# Substitutions in a minibinder against a Flavobacterium DUF4252 protein

A phenylalanine projects from a strand of the target, a DUF4252 domain-containing protein from Flavobacterium, and the first helix of a 67-residue minibinder lies against it. All structures and binding changes described here are computed, and none has been confirmed by measurement.

Target sequence: MKRTIALLALTALLLTSCNGKPTLQKYFVDKAEDKNFLAVDISPSFIKTDKLQLTPEEETALKSLKNVNIIAFKANDKNVGAYEKELEDVKKILKDDSYEELIKFNRGATGASINTKGEGQDIEELVLFANDKTNGFGVVRVTGENMTPNNVMTIVGLLQKANLDMEQLKPLKAMIERK

Starting binder: QNSFLIIFLKIIIIAAADALGEEEGEEIKEEAEEIEDERDLIILAVTRLAKALYKKYKRDNDDDDDQ

Modelled complex:
């Protein structure tokens, strides 16, 4: 009994320590196995640089980009309640005061937000959220290390001249619009 | 039929266009409407996002008069 009570107490402490307020990272981990979601992680090979001579600035900008994680909720007639709950949960996570809302857009059945987390010019997280009442919602989570607006602009320049590994986005391309 | 990727990207582009102002936003919305290729939509979306981030940075350093 004494060891069992201690083990249960230790387990409870670990759960509260790991599971304080919900984070977007934890949300992505939890939903990667959910039947209503599609999860895609974009690898660095998405930007094909093997035929490019990168400047030191371009190399630094690419290194500042750590992770690009994507989840999409596919709405259908059988999961309206889940859609509404998940949408509420994501919006609640993004209302945390560590996020700064860069853009908010609502027009009828369509909405979007773009949120950042970081200090000064350092962008630790960039979150793209968009929903459509009929089709579902998507969340793109971009994490960085020493990522700045200038680094992002440099990456945009690379995207314009590099070949992109669009195969990595095939699961999202296979999700077809509902009318 | 559009894929979810196309729908998502167009919503993001429209949202970023609204953040830049009505006149620029109208041009961007017209451009996005004509694009069917996912690669080109990604580039447009990220370009507009990068400009929105840069505009935020400039506002934090400078106060510009708005019309």
């Amino acid at each position: 009994m004494k060891r069992t009570i201690a083990l249960l107490a230790l387990t409870a402490l670990l759960l509260t320590s790991c599971n304080g307020k919900p984070t977007l990272q934890k949300y992505f981990v939890d939903k990667a196995e959910d039947k209503n979601f599609l999860a895609v992680d974009i690898s660095p090979s998405f930007i094909k640089t093997d035929k490019l001579q990168l400047t030191p600035e371009e190399e630094t900008a690419l290194k500042s980009l750590k992770n690009v994680n994507i989840i999409a909720f596919k709405a259908n007639d059988k999961n309206v309640g889940a859609y509404e709950k998940e949408l509420e949960d994501v919006k609640k996570i993004l209302k945390d005061d560590s996020y700064e809302e860069l853009i908010k857009f609502n027009r009828g059945a369509t909405g979007a937000s773009i949120n950042t987390k970081g200090e000064g010019q350092d962008i630790e997280e960039l979150v793209l959220f968009a929903n459509d009442k009929t089709n579902g919602f998507g969340v793109v989570r971009v994490t960085g290390e020493n990522m700045t607006p200038n680094n992002v602009m440099t990456i945009v320049g690379l995207l314009q001249k590099a070949n992109l590994d669009m195969e990595q986005l095939k699961p999202l391309k296979a999700m077809i619009e509902r009318k | 039929q559009n894929s979810f990727l196309i729908i998502f990207l167009k919503i993001i582009i429209i949202a970023a266009a609204d953040a830049l102002g009505e006149e620029e936003g109208e041009e961007i919305k017209e451009e996005a409407e004509e694009i069917e290729d996912e690669r080109d939509l990604i580039i447009l979306a990220v370009t507009r996002l990068a400009k929105a981030l840069y505009k935020k940075y400039k506002r934090d350093n400078d106060d510009d008069d708005d019309q």

That residue is the target's Phe105. Binder helix 1 runs past it across the strands, while helix 3 meets the target's helical Val156 and Leu159. Each trial modifies the reference, the best design so far. Residue numbers above 67 always belong to the target.

## Trial 1: tryptophan in place of Gln1, arginine in place of Leu5

If the binder takes on both substitutions, its predicted engagement is severely impaired. Trp1 leaves Ile176 for the target's Leu38, Val40 and Pro171, and Asn2 loses its hydrogen bonds to Glu177. Leu5 rests against Leu169, Leu172 and Lys173, whereas arginine only grazes Leu169. Charge probably suits this greasy patch poorly, though either substitution could be responsible.

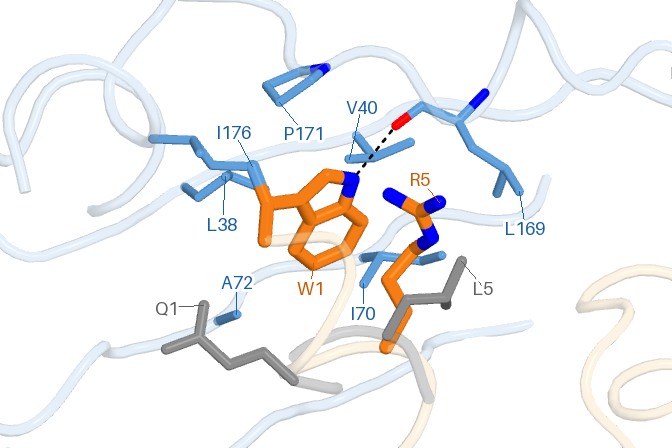
Trp1 and Arg5 near target Leu38, Val40 and Leu169, with the old binder overlaid on the new pose, old side chains gray, new ones orange and target residues blue. Throughout, dashed lines are the polar contacts of just the one model drawn; only those that persist from model to model count as bonds in the text.

## Trial 2: histidine in place of Ile14

The His14 variant is predicted to bind better and becomes the reference. Both side chains lie against Phe105, where an imidazole ring may make a better partner. Binder Ile11 also reaches Phe105, but other contacts disappear, so the cause is uncertain.

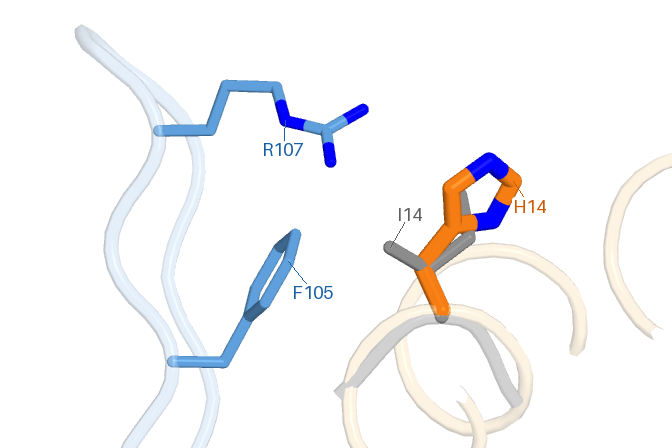
Histidine in place of Ile14, beside target Phe105 and Arg107.

## Trial 3: valine in place of Ile12, lysine in place of Ala19

Against the target, this pair makes for essentially unchanged predicted binding, and is set aside. The shorter valine loosens the contact with Ala130. Lys19 meets Ile103 as alanine does, perhaps through its aliphatic stem.

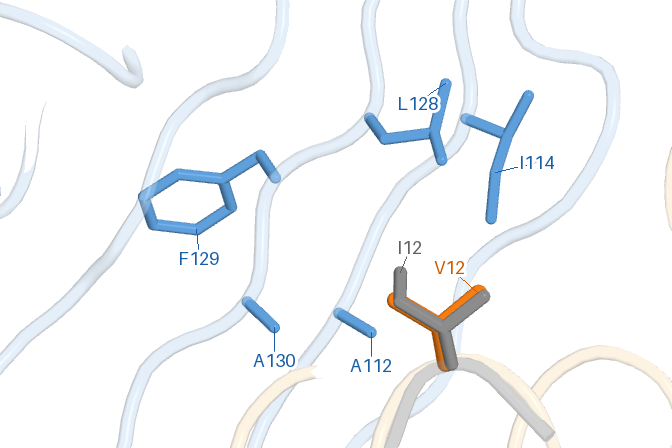
Valine in place of Ile12, near target Leu128 and Ala130.

## Trial 4: glutamate in place of Ala15, aspartate in place of Ala52

With these two acids, engagement is expected to weaken. Position 15 trades Phe105 for Ala112 and a hydrogen bond to Asn106, while binder Ile11, His14 and Asp18 all lose Phe105. Asp52, like alanine, only brushes Ile103. Uncovering the phenylalanine is a plausible cost, although neither acid is tested alone.

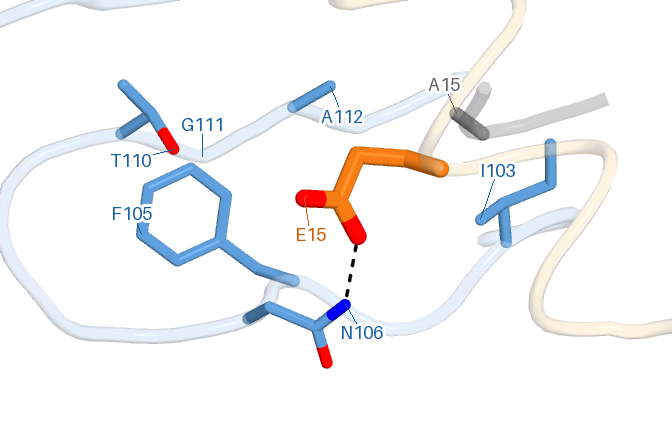
Glutamate in place of Ala15, among target Phe105, Asn106 and Ala112.

## Trial 5: alanine in place of Asn2, methionine in place of Phe4

This variant is predicted to bind about as well, so the reference stands. Methionine gives up the ring's contacts with Ala72 and Gly136 through Gly138, and picks up Lys74. The main-chain pairing with Glu177 and Met175 survives both substitutions, which may explain the tolerance.

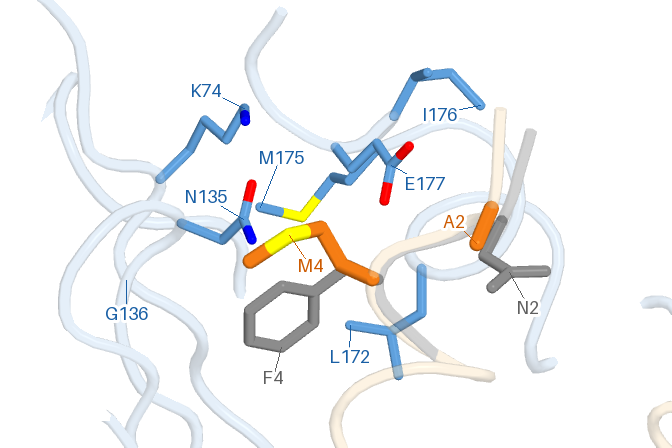
The Ala2 and Met4 substitutions, near target Asn135, Met175 and Glu177.

## Trial 6: histidine in place of Gln1, methionine in place of Tyr54

Together these make for a comparable binder in the prediction, and the reference stays. His1 lets go of Ile176 without finding another partner. Met54 keeps tyrosine's contact with Pro149 and exchanges Met153 for Asn150.

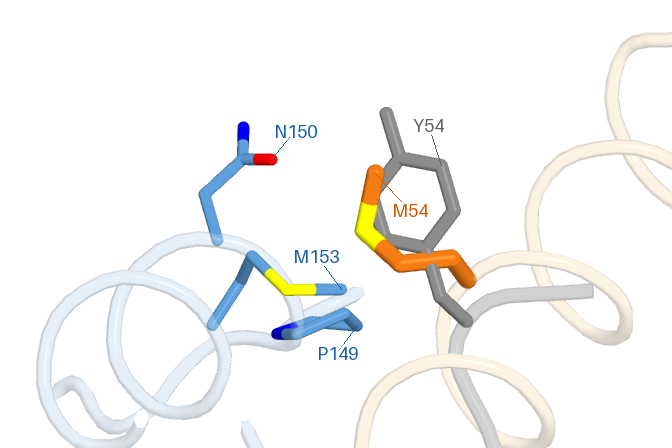
Methionine in place of Tyr54, beside target Pro149, Asn150 and Met153.

## Trial 7: methionine in place of Ile12

If the binder takes on Met12, its computed engagement is preserved, leaving the reference unchanged. The side chain shifts from Ala130 to Ile114 and Leu128, while binder Leu49 loses Leu128. Hydrophobic packing seems merely redistributed.

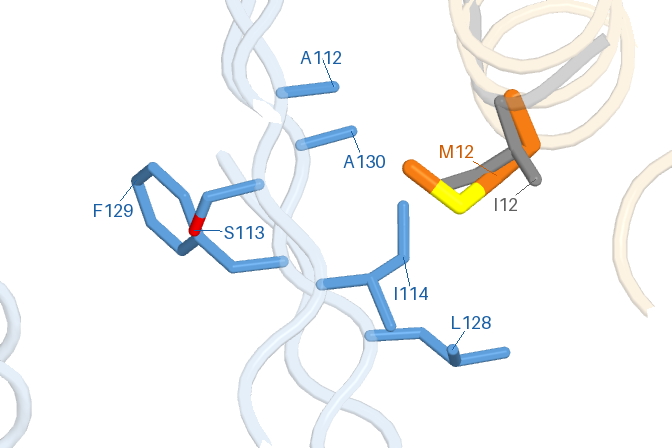
Methionine in place of Ile12, near target Ile114, Leu128 and Ala130.

## Trial 8: methionine in place of both Ala16 and Tyr54

The double methionine variant is predicted to bind better, and both substitutions join His14 in the reference. Ala16 has no consistent partner, whereas Met16 reaches Ile114. Met54 again exchanges Met153 for Asn150. Since Met54 brings no gain alongside His1, filling hydrophobic space at position 16 is the likelier explanation, but Met16 is not tested alone.

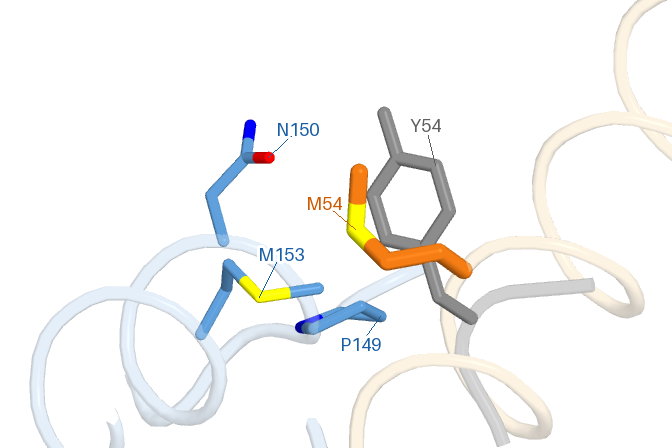
Methionine in place of Tyr54, with target Pro149, Asn150 and Met153.

## Trial 9: tyrosine in place of Gln1

Against the target, Tyr1 makes for a worse predicted binder. Glutamine lies against Ile176 and hydrogen-bonds to the Glu177 backbone, while tyrosine just skims Arg178. Binder Asn2 and Phe4 also lose their hydrogen bonds to Glu177 and Met175, suggesting that the bulky ring unsettles the neighboring backbone.

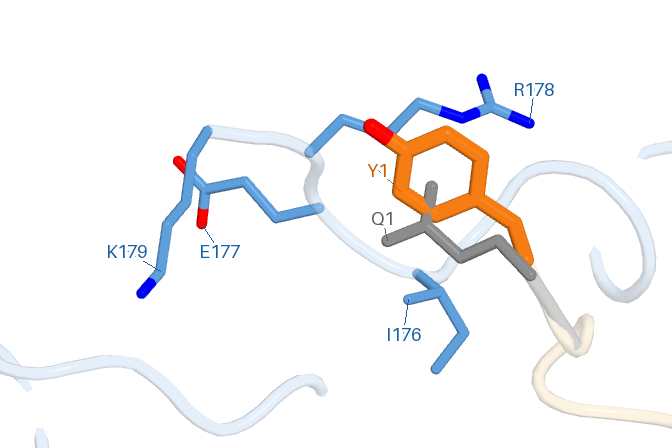
Tyrosine in place of Gln1, near target Ile176, Glu177 and Arg178.

## Trial 10: tyrosine in place of both Phe4 and Leu5

With both tyrosines, engagement is expected to fall sharply. Tyr4 loses Ala72 but gains hydrogen bonds to the backbone of Gly136 through Gly138. Tyr5 loses Leu169 and the main-chain bond to Leu172. Burying a hydroxyl may cost more than those new bonds repay, or the ring may fit position 5 badly.

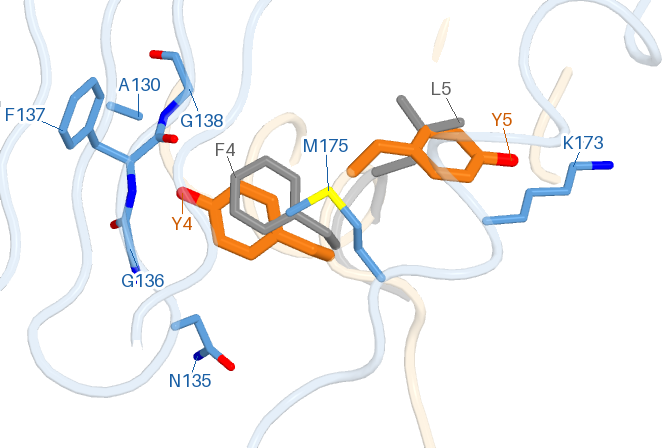
The Tyr4 and Tyr5 substitutions, near target Gly136, Phe137, Gly138 and Lys173.

## Trial 11: tryptophan in place of Ala15, serine in place of Arg39

This variant is predicted to be far less able to bind. In the reference, Ala15 sits against Phe105, and Arg39 hydrogen-bonds to the backbone of Leu159, Gln160 and Ala162. The variant cannot be placed reliably on the target, so crowding by tryptophan remains a conjecture.

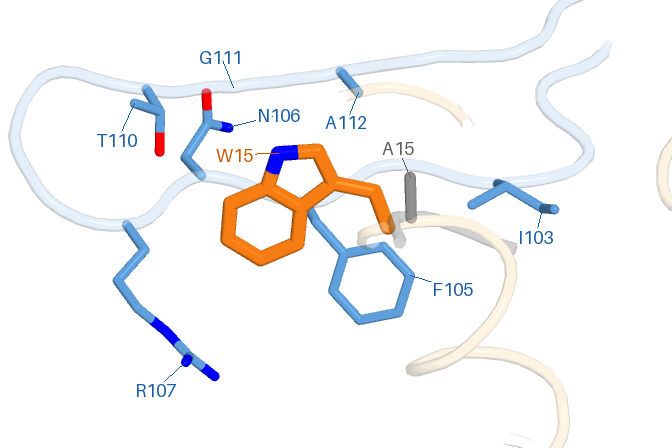
Tryptophan in place of Ala15, with target Ile103, Phe105 and Ala112.

## Trial 12: valine in place of Leu5, leucine in place of Met16

These substitutions make for little change in modelled binding and are not kept. Val5 retains Leu172 and Lys173 but loses Leu169, and Leu16 adds Ile103 to the Ile114 contact. Both sites appear to accept another aliphatic shape.

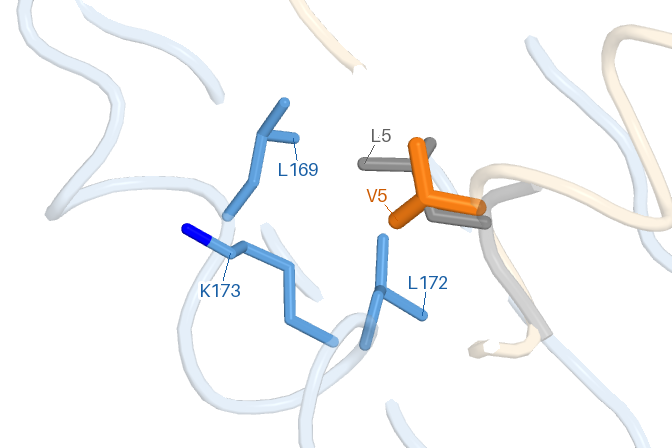
Valine in place of Leu5, near target Leu169, Leu172 and Lys173.

## Trial 13: lysine in place of Gln1

If the binder takes on Lys1, its predicted engagement holds steady, as does the reference. Lysine only brushes Ile176 and Glu177, so glutamine's own contacts look dispensable. Unlike tyrosine, it leaves the adjacent main-chain bonds intact.

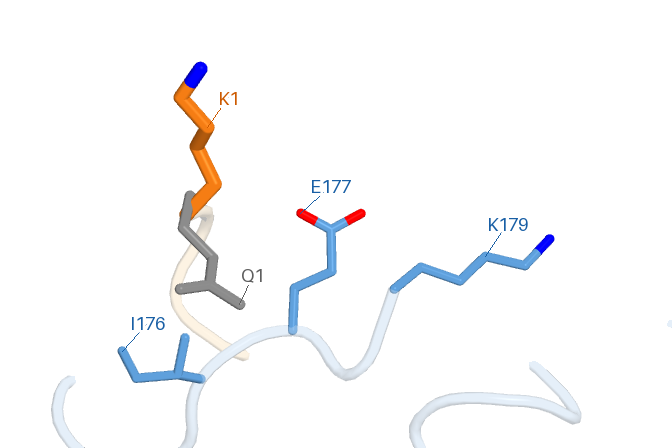
Lysine in place of Gln1, near target Ile176, Glu177 and Lys179.

## Trial 14: glycine in place of Arg39

The Gly39 variant is computed to bind about equally well and is not adopted. Arginine's hydrogen bonds vanish, leaving glancing contact with Leu164 and Met166. Those bonds may only repay the cost of desolvating and ordering a long charged side chain. This points toward Trp15 as the trouble in trial 11.

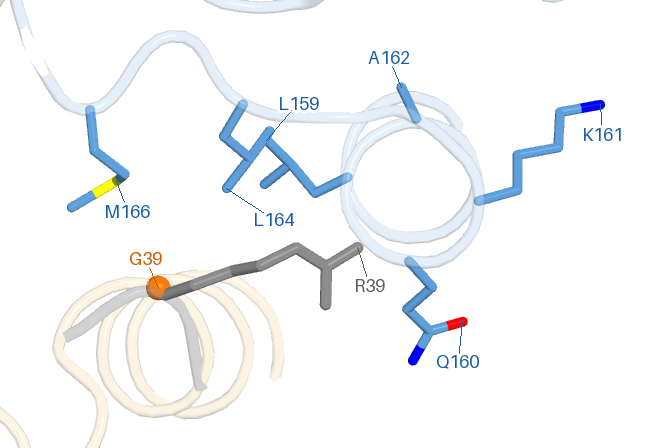
Glycine in place of Arg39, near target Leu159, Ala162 and Leu164.

## Trial 15: leucine in place of Met16, phenylalanine in place of Ala52

Against the target, this pair makes for similar predicted binding, and the reference remains. Leu16 again adds Ile103. Phe52 settles against Leu102 and Ile103, where alanine scarcely reaches Leu102. Binder Ile12, Leu49 and Leu53 each lose some packing, possibly cancelling the gain.

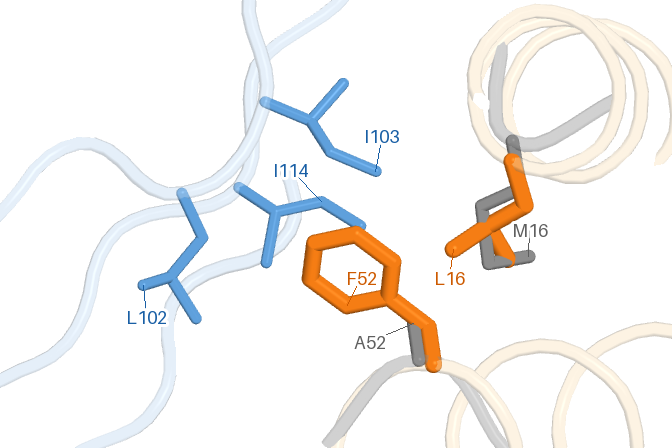
The Leu16 and Phe52 substitutions, beside target Leu102, Ile103 and Ile114.

## Trial 16: isoleucine in place of Leu5

With Ile5, engagement is expected to be preserved, and leucine stays. The isomer still covers Leu169, Leu172 and Lys173, and losing the main-chain bond to Leu172 has no evident cost.

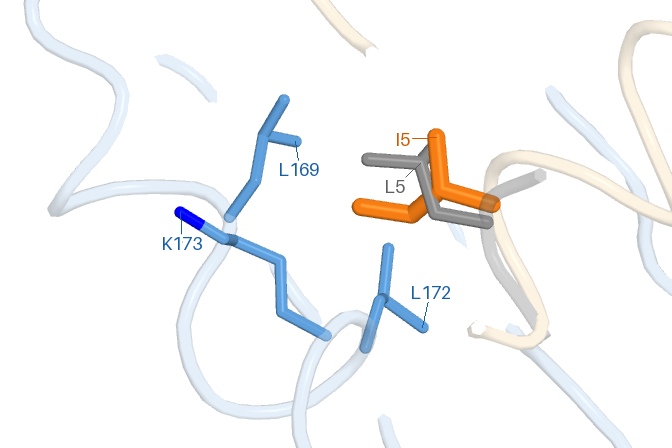
Isoleucine in place of Leu5, beside target Leu169, Leu172 and Lys173.

## The resulting design

The best design comes from trial 8 and carries His14, Met16 and Met54. It is predicted to bind far better than the starting binder, with a confidently modelled interface.

Final sequence: QNSFLIIFLKIIIHAMADALGEEEGEEIKEEAEEIEDERDLIILAVTRLAKALMKKYKRDNDDDDDQ

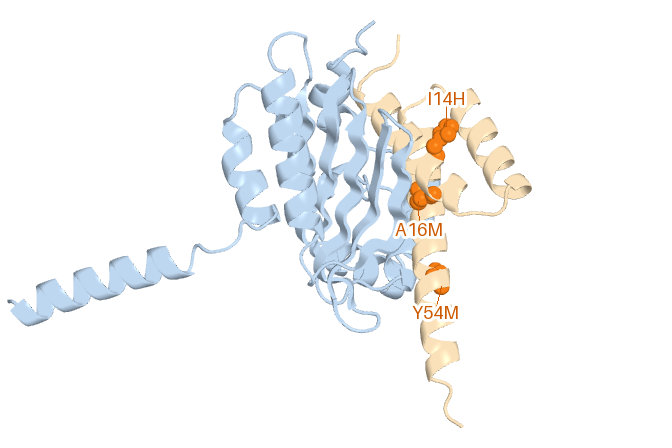
The final complex, with the target pale blue, the binder pale orange and the substituted side chains as orange spheres.

## What this target wants from a binder

The predictions favor a broad hydrophobic face. On binder helix 1, Phe4, Phe8, Ile11 and Ile12 cover the target's strands. On helix 3, Ile42, Ile43, Val46, Leu49 and Leu53 extend that face across helices and strands. Salt bridges join Asp18 to target Arg107 and Lys56 to target Glu100. Of these positions, only 4 and 12 are varied, so the others' roles rest on structure alone.

The favored designs have an aliphatic residue at binder position 5, a small alanine at 15 against Phe105, and methionine or leucine at 16 reaching Ile114, accompanied by Met54. Histidine is preferred to isoleucine at 14, although it has no steady target contact in the final model. At the N-terminus, backbone pairing with Met175 and Glu177 seems to matter more than Gln1's own contacts, and Arg39 appears dispensable.

The predictions argue against tyrosine at position 1. With less certainty, because the substitutions come in pairs, they also disfavor tryptophan at 1, tyrosine at 4, arginine or tyrosine at 5, a bulky or acidic residue at 15, and aspartate at 52.